Target, an HTH araC/xylS-type domain-containing protein from Marinobacter sp. C1S70: MPLKGSPAPKSEANLEFLVARTRCHRKPGNLEADETAMQVRELIMSQPGRPCNTENIARRLDISPRTLRQHLASAGTSFRELRNEIRESFATLYLKDTNVPLESISEKLGFSDQAGFTKAYRSWTGTTPGDVRRQARSKK

Starting minibinder, 74 residues: MSERRRRLRRRAERSYRWARRRKRELEAAIRRLRERRRESGGGDDPIDPALVRAKARLFFIKRYIRRLERRLAQ

Co-folded model of the target and the binder:
């Protein structure tokens, strides 16, 4: 990933590196779209439970919200899909690798309650958080 | 057309090298975080958010590498 050239704190060096290369054509190619989608994932992952929107992400990438939407659409995705992808990944890791209660996982990922988390998780994965946790624990 | 294709391939190669380096860094970070947890004796202690975040990042960087490999194979 190319760099924009601005120095950044150590923990954010990877993010700034990713951001530096998003300035491009009005219509991105497939490679550029994949790069943008990866950059958006990194931004969401830096604060996985915090609300963020297309405008915040676009500002961090130094592009317009419209250009960001075009890049993500060219990559076959959307901001909502990327955010849900990240939430699913974090949820699965919490379920398999930790003893964090489902209610706490729900809160950490920005859901208003555990029922909403369970419905979303089932929609994303085809299974429930409880089943995933039970499966992971039985493999011990 | 041919020059544009070569330019895009070189860009993909640079991205690929960067992504592979990042993957190695994440794997090393995960090993260090697991060593620290084992040395403290607390396998049941509170979650380490750093470990969860590193594993999530590793998952996505691996996917990105696979996409770049497909492009470079064309």
């Amino acid at each position: 990933m190319p760099l924009k050239g601005s120095p950044a704190p150590k923990s954010e060096a990877n993010l700034e590196f990713l951001v530096a290369r998003t300035r491009c054509h009005r219509k991105p190619g497939n490679l550029e779209a994949d790069e943008t989608a990866m950059q958006v994932r990194e931004l969401i992952m830096s604060q996985p439970g915090r609300p963020c929107n297309t405008e915040n992400i676009a500002r961090r990438l130094d592009i317009s919200p419209r250009t960001l939407r075009q890049h993500l659409a060219s990559a076959g995705t959307s901001f909502r899909e990327l955010r849900n992808e990240i939430r699913e990944s974090f949820a699965t890791l919490y379920l398999k690798d930790t003893n964090v209660p489902l209610e706490s996982i729900s809160e950490k990922l920005g859901f208003s309650d555990q029922a909403g988390f369970t419905k979303a998780y089932r929609s994303w994965t085809g299974t429930t958080p409880g089943d995933v946790r039970r499966q992971a624990r039985s493999k011990k | 057309m041919s020059e544009r294709r070569r330019r895009l391939r070189r860009r993909a190669e640079r991205s690929y090298r960067w992504a592979r380096r990042r993957k190695r860094e994440l794997e090393a970070a995960i090993r260090r975080l697991r060593e620290r947890r084992r040395e403290s004796g607390g396998g049941d202690d509170p979650i380490d958010p750093a470990l969860v975040r590193a594993k999530a990042r590793l998952f996505f960087i691996k996917r990105y590498i696979r996409r770049l490999e497909r492009r470079l194979a064309q």

The site was mostly helical. The binder's second helix lay across a hydrophobic patch formed by target M38, M45, I86, F90, L93 and Y94, and made salt bridges to target D34, E42, E85 and D97. Its first helix reached target L31 and E35. All structures and binding changes here came from computational prediction, and none was measured. Each mutant was built on the best design so far, the incumbent, and compared with it.

Adding A56V to the binder made predicted binding tighter. In the second helix, alanine had reached only target F90, whereas valine also met M45, S89 and L93 as the binder settled differently. The extra methyl groups probably filled spare room in the hydrophobic patch. A56V was carried forward.

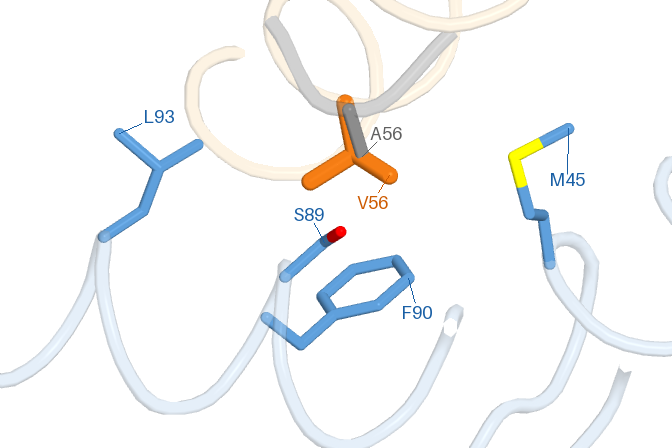
A56V beside target M45, S89, F90 and L93, with the old side chain gray, the new one orange and target residues blue. Dashes in these pictures mark polar contacts in a single prediction; the text goes by what most predictions agree on, which may be fewer bonds.

When R11S/Q74D was introduced, the modelled complex was weaker, and the pair was dropped. R11, in the first helix, had rested against target L31 and E32 and paired with E35, while serine only grazed E35. The binder's terminal residue had no stable contact in either form. Losing the salt bridge was a plausible cause, though neither replacement was tested alone.

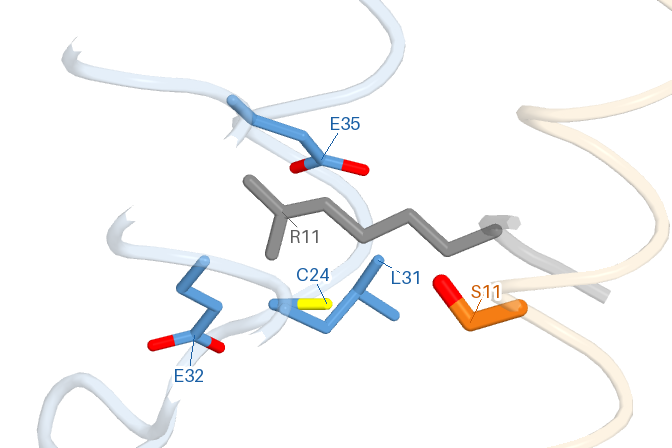
R11S with target C24, L31, E32 and E35.

Y64I seemed to diminish predicted affinity sharply and was discarded. Both side chains touched target M38 from the second helix, but the binder moved. Its I47 gained target V100, while its R11, A12 and S15 lost contacts with target E35 or L31. A broad ring at position 64 may have supported a placement that the shorter, branched isoleucine could not.

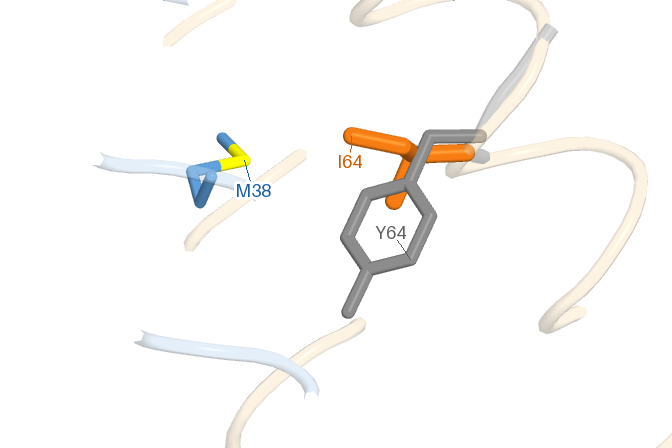
Y64I beside target M38, with the old binder laid onto the new pose.

Here I61V/R67W, both in the second helix, lowered computed binding greatly, so the incumbent stayed. Position 61 remained at the fringe of the interface. R67 had no steady partner in the incumbent, and tryptophan added packing on target L31 and D34 plus a hydrogen bond to D34. However, binder A12 and R71 both lost target L31, suggesting that the bulky indole displaced existing contacts.

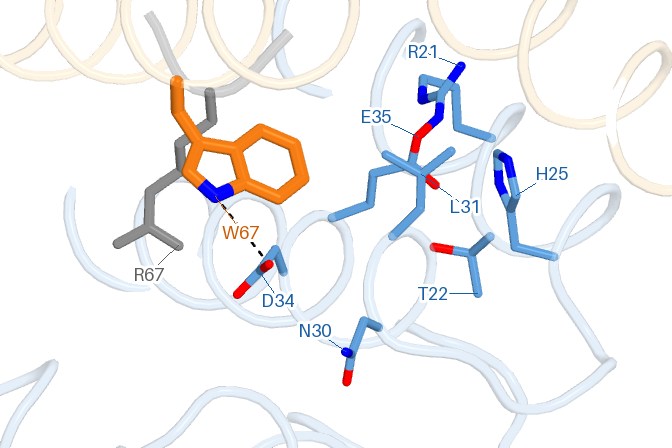
R67W among target R21, T22, H25, N30, L31, D34 and E35.

As a result of S15R/F60L, predicted affinity decreased steeply, and neither was kept. In the second helix, F60 had spanned target R41, M45, E85, I86 and S89, but leucine retained only E85. In the first, R15 replaced serine's hydrogen bond to target E35 with a salt bridge, while binder R11 lost its own bridge there. Thinner packing, competition between the arginines, or both could have been responsible.

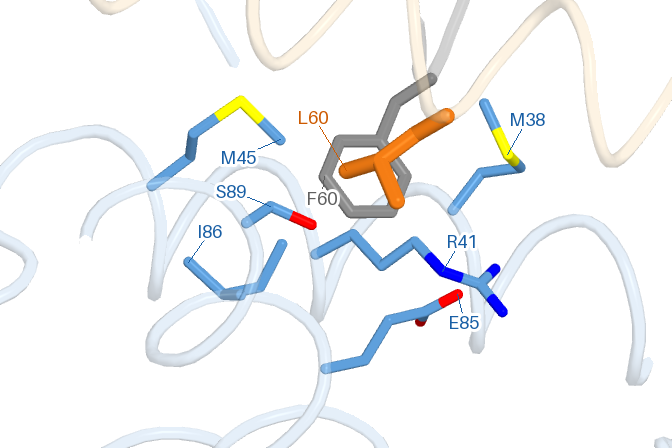
F60L with target M38, R41, M45, E85, I86 and S89.

With F60Y/Y64F installed, the mutant was predicted to be a superior binder and became the incumbent. Y60 kept phenylalanine's contacts and added a hydrogen bond to target S89. F64, lacking the hydroxyl, lay against target D34 and E35 as well as M38. The pose changed too, bringing binder K55 to target S11 and binder F59 to target L15 and V19. The gain could not be assigned to either ring alone.

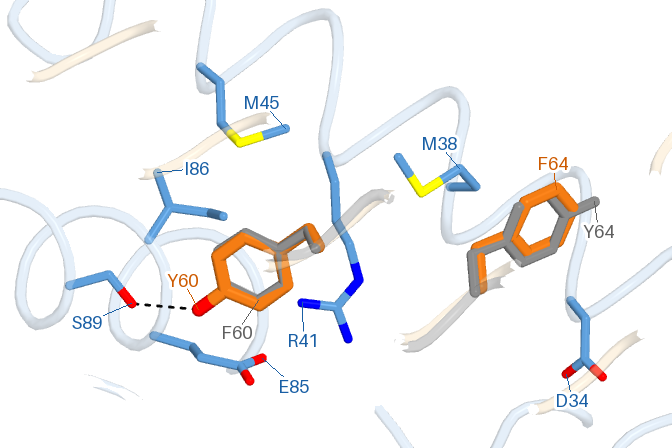
F60Y/Y64F with target D34, M38, R41, M45, E85, I86 and S89, the old binder overlaid on the new pose.

Adding R34E/L68F made expected binding weaker, leaving the incumbent in place. Binder position 34, in the first helix, had no lasting contact either way. In the second helix, F68 packed against target L31, which leucine had only brushed. Binder S15 and W18 gained packing, but R11 lost target L31 and R63 lost its bridge to target E85, possibly a poor trade.

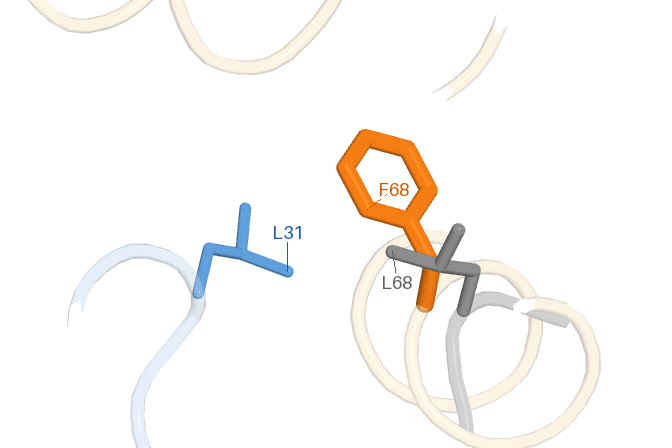
L68F beside target L31.

When S15Y/V56L was introduced, the predicted complex was much weaker, and the mutant was set aside. Y15 preserved the hydrogen bond to target E35 and added packing there and on L31, but L56 no longer met target M45. The binder shifted, and its K55, Y60 and K62 lost contacts with target S11, S89 and E12, respectively. Leucine may have overfilled valine's space, although the large tyrosine could also have moved the binder.

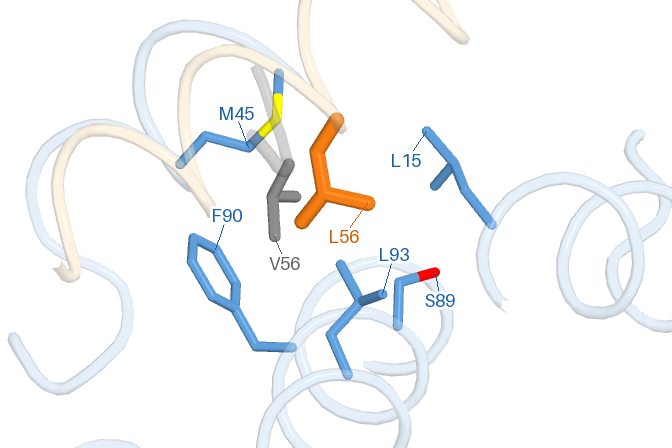
V56L with target L15, M45, S89, F90 and L93.

I47D/R71K seemed to leave computed affinity intact and was not adopted. Near the end of the second helix, lysine reproduced arginine's salt bridge to target D34 and hydrogen bond to the G29 backbone, as another long cation might. Near its start, D47 added a hydrogen bond to the target N99 backbone. Target E85 exchanged a salt bridge with binder R63 for a hydrogen bond with binder Y60.

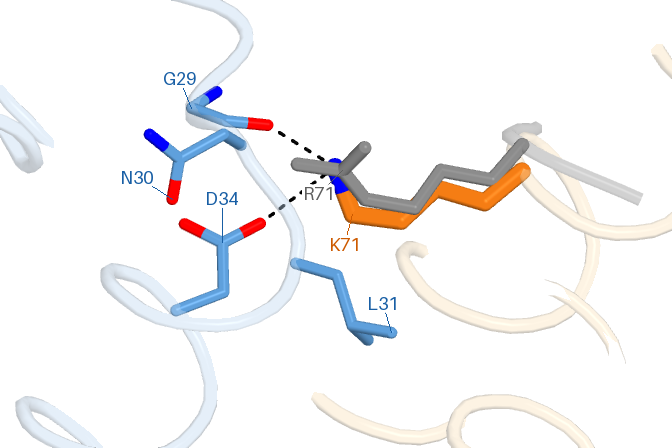
R71K with target G29, N30, L31 and D34.

Here R38N kept predicted binding steady, and the incumbent stood. Neither side chain at this first-helix position engaged the target consistently, so there was probably little to gain or lose.

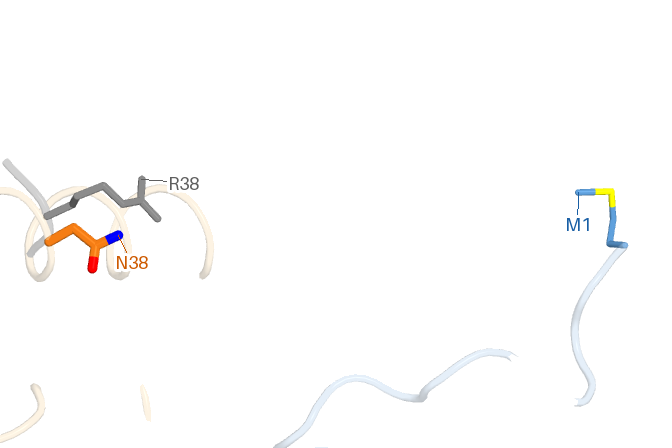
R38N with target M1.

As a result of P49Y/Y60V, modelled affinity increased, and both were carried forward. Early in the second helix, proline had skimmed target Y94 and K108, while tyrosine lightly touched S46, P48, F90 and Y94. V60 gave up the hydrogen bond to target S89 and sat on M38, R41 and M45. Binder K55 and F59 lost their contacts near the target's N-terminus. In exchange, binder R37 hydrogen-bonded to the target D97 backbone, D45 paired with target K108, and D48 met target T98. This repositioning may have mattered more than either side chain's own contacts.

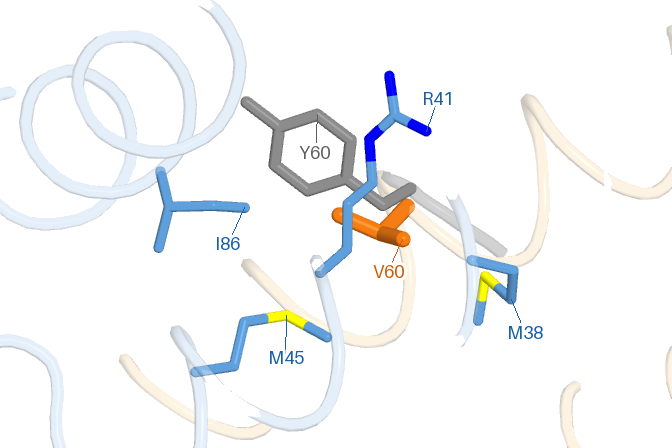
Y60V with target M38, R41, M45 and I86, the old binder superimposed on the new pose.

With Y49A/R71Y installed, the mutant was an equivalent binder by prediction and was not retained. A49 kept only a glancing contact with target Y94. Y71 traded arginine's salt bridge to target D34 for a hydrogen bond, and bonded to the target backbone at G29 and L31 as well as N30. Those bonds may have offset the lost charge.

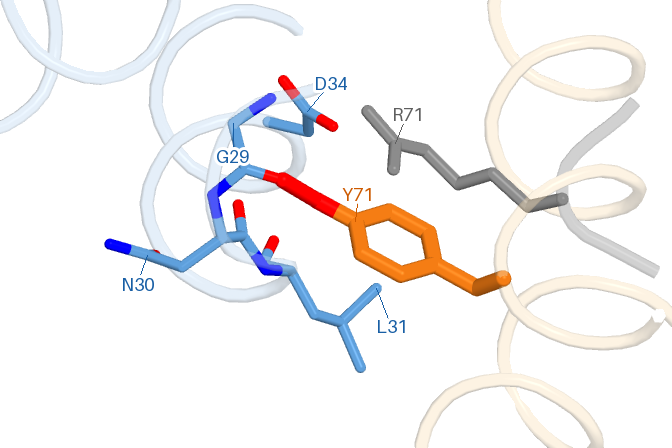
R71Y with target G29, N30, L31 and D34.

Adding E69L made no real difference to expected binding, so the incumbent remained. The pose moved, but neither glutamate nor leucine at this second-helix position found a regular partner on the target.

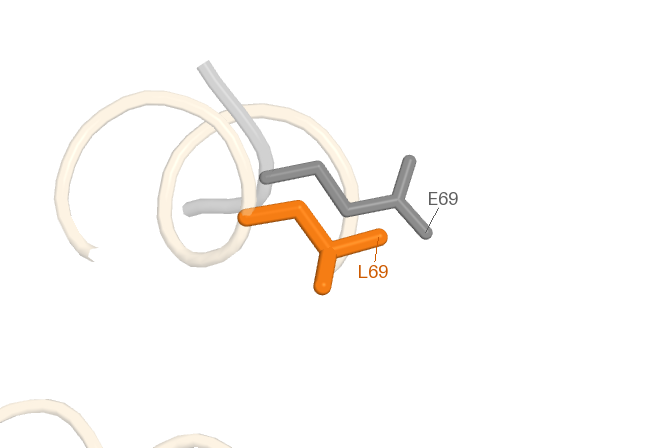
E69L, with no target residue near enough to draw.

When V60Y was introduced, the computed complex was about as tight as before, and valine stayed. Tyrosine regained target I86 and the hydrogen bond to S89, and binder F59 and I61 picked up packing, all without net benefit. This reversal suggested that valine alone had not driven the earlier gain. Since alanine had also been tolerated at position 49, removing proline may have been what helped.

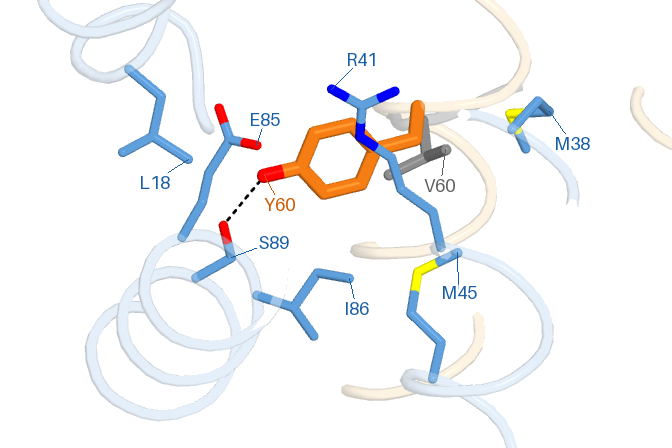
V60Y with target L18, M38, R41, M45, E85, I86 and S89, the old binder laid onto the new pose.

V60Y/R71Y seemed to leave predicted affinity unchanged and was passed over. Y60 again hydrogen-bonded to target S89, while Y71 bonded to target D34 and the G29 to L31 backbone at the cost of the salt bridge. New hydrogen bonds must replace bonds to water, which may explain why they brought no advantage.

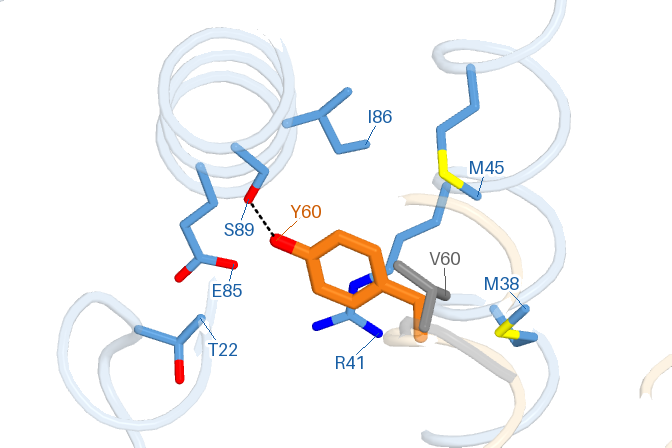
V60Y with target T22, M38, R41, M45, E85, I86 and S89, the old binder overlaid on the new pose.

Here R70G/R71Y held modelled binding level, and the incumbent was kept. Position 70 made no persistent contact as either residue. Y71 repeated its hydrogen bonds, while binder F64 lost target D34. Glycine usually destabilizes a helix, but perhaps cost little this near the end.

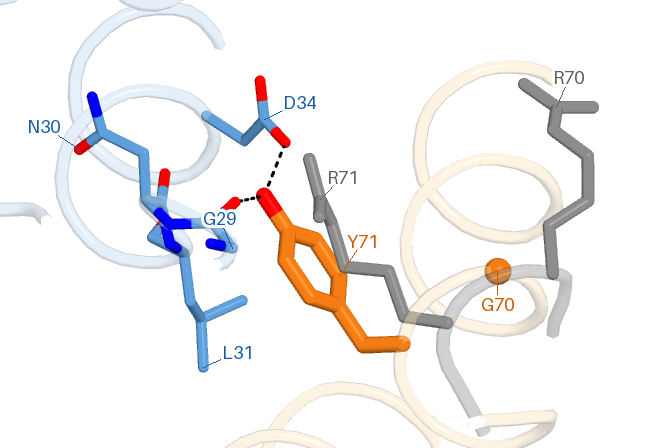
R70G/R71Y with target G29, N30, L31 and D34.

The best design overall carried P49Y/A56V/F60V/Y64F and was predicted to bind far better than the start: MSERRRRLRRRAERSYRWARRRKRELEAAIRRLRERRRESGGGDDPIDYALVRAKVRLFVIKRFIRRLERRLAQ

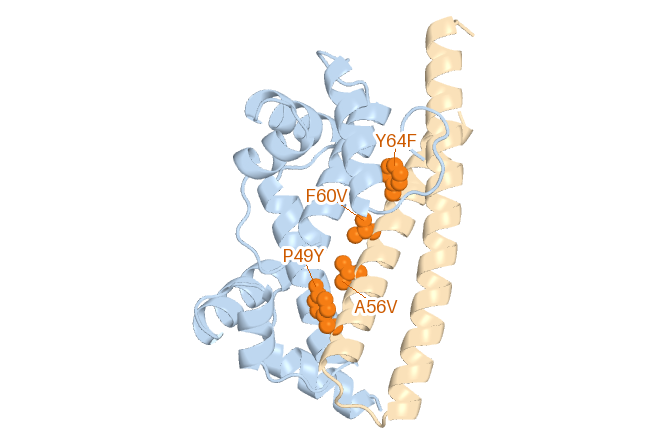
The final complex, with the target pale blue, the binder pale orange and side chains that differ from the start as orange spheres.

The predictions favored a hydrophobic face on the binder's second helix, with positions 52, 56, 60 and 64 covering target M38, M45, F90, L93 and Y94. Valine at 56 was the only gain traced to a single replacement. Position 64 did best with an aromatic ring, while 60 accepted valine or tyrosine about equally once 49 was tyrosine. Around that core, the best model paired binder R11, K55, R57, R63 and R67 with target E35, D97, E42, E85 and D34, respectively, and binder D45 with target K108. Position 71 tolerated arginine, lysine or tyrosine, each able to reach target D34 and the nearby backbone.

The predictions argued most directly against isoleucine at 64. They also disfavored leucine at 56 or 60, serine at 11, large residues at 15 and aromatics at 67 or 68, though each of those was seen only alongside another replacement. Added bulk tended to fare poorly when it pulled existing contacts apart, particularly around target L31 and E35.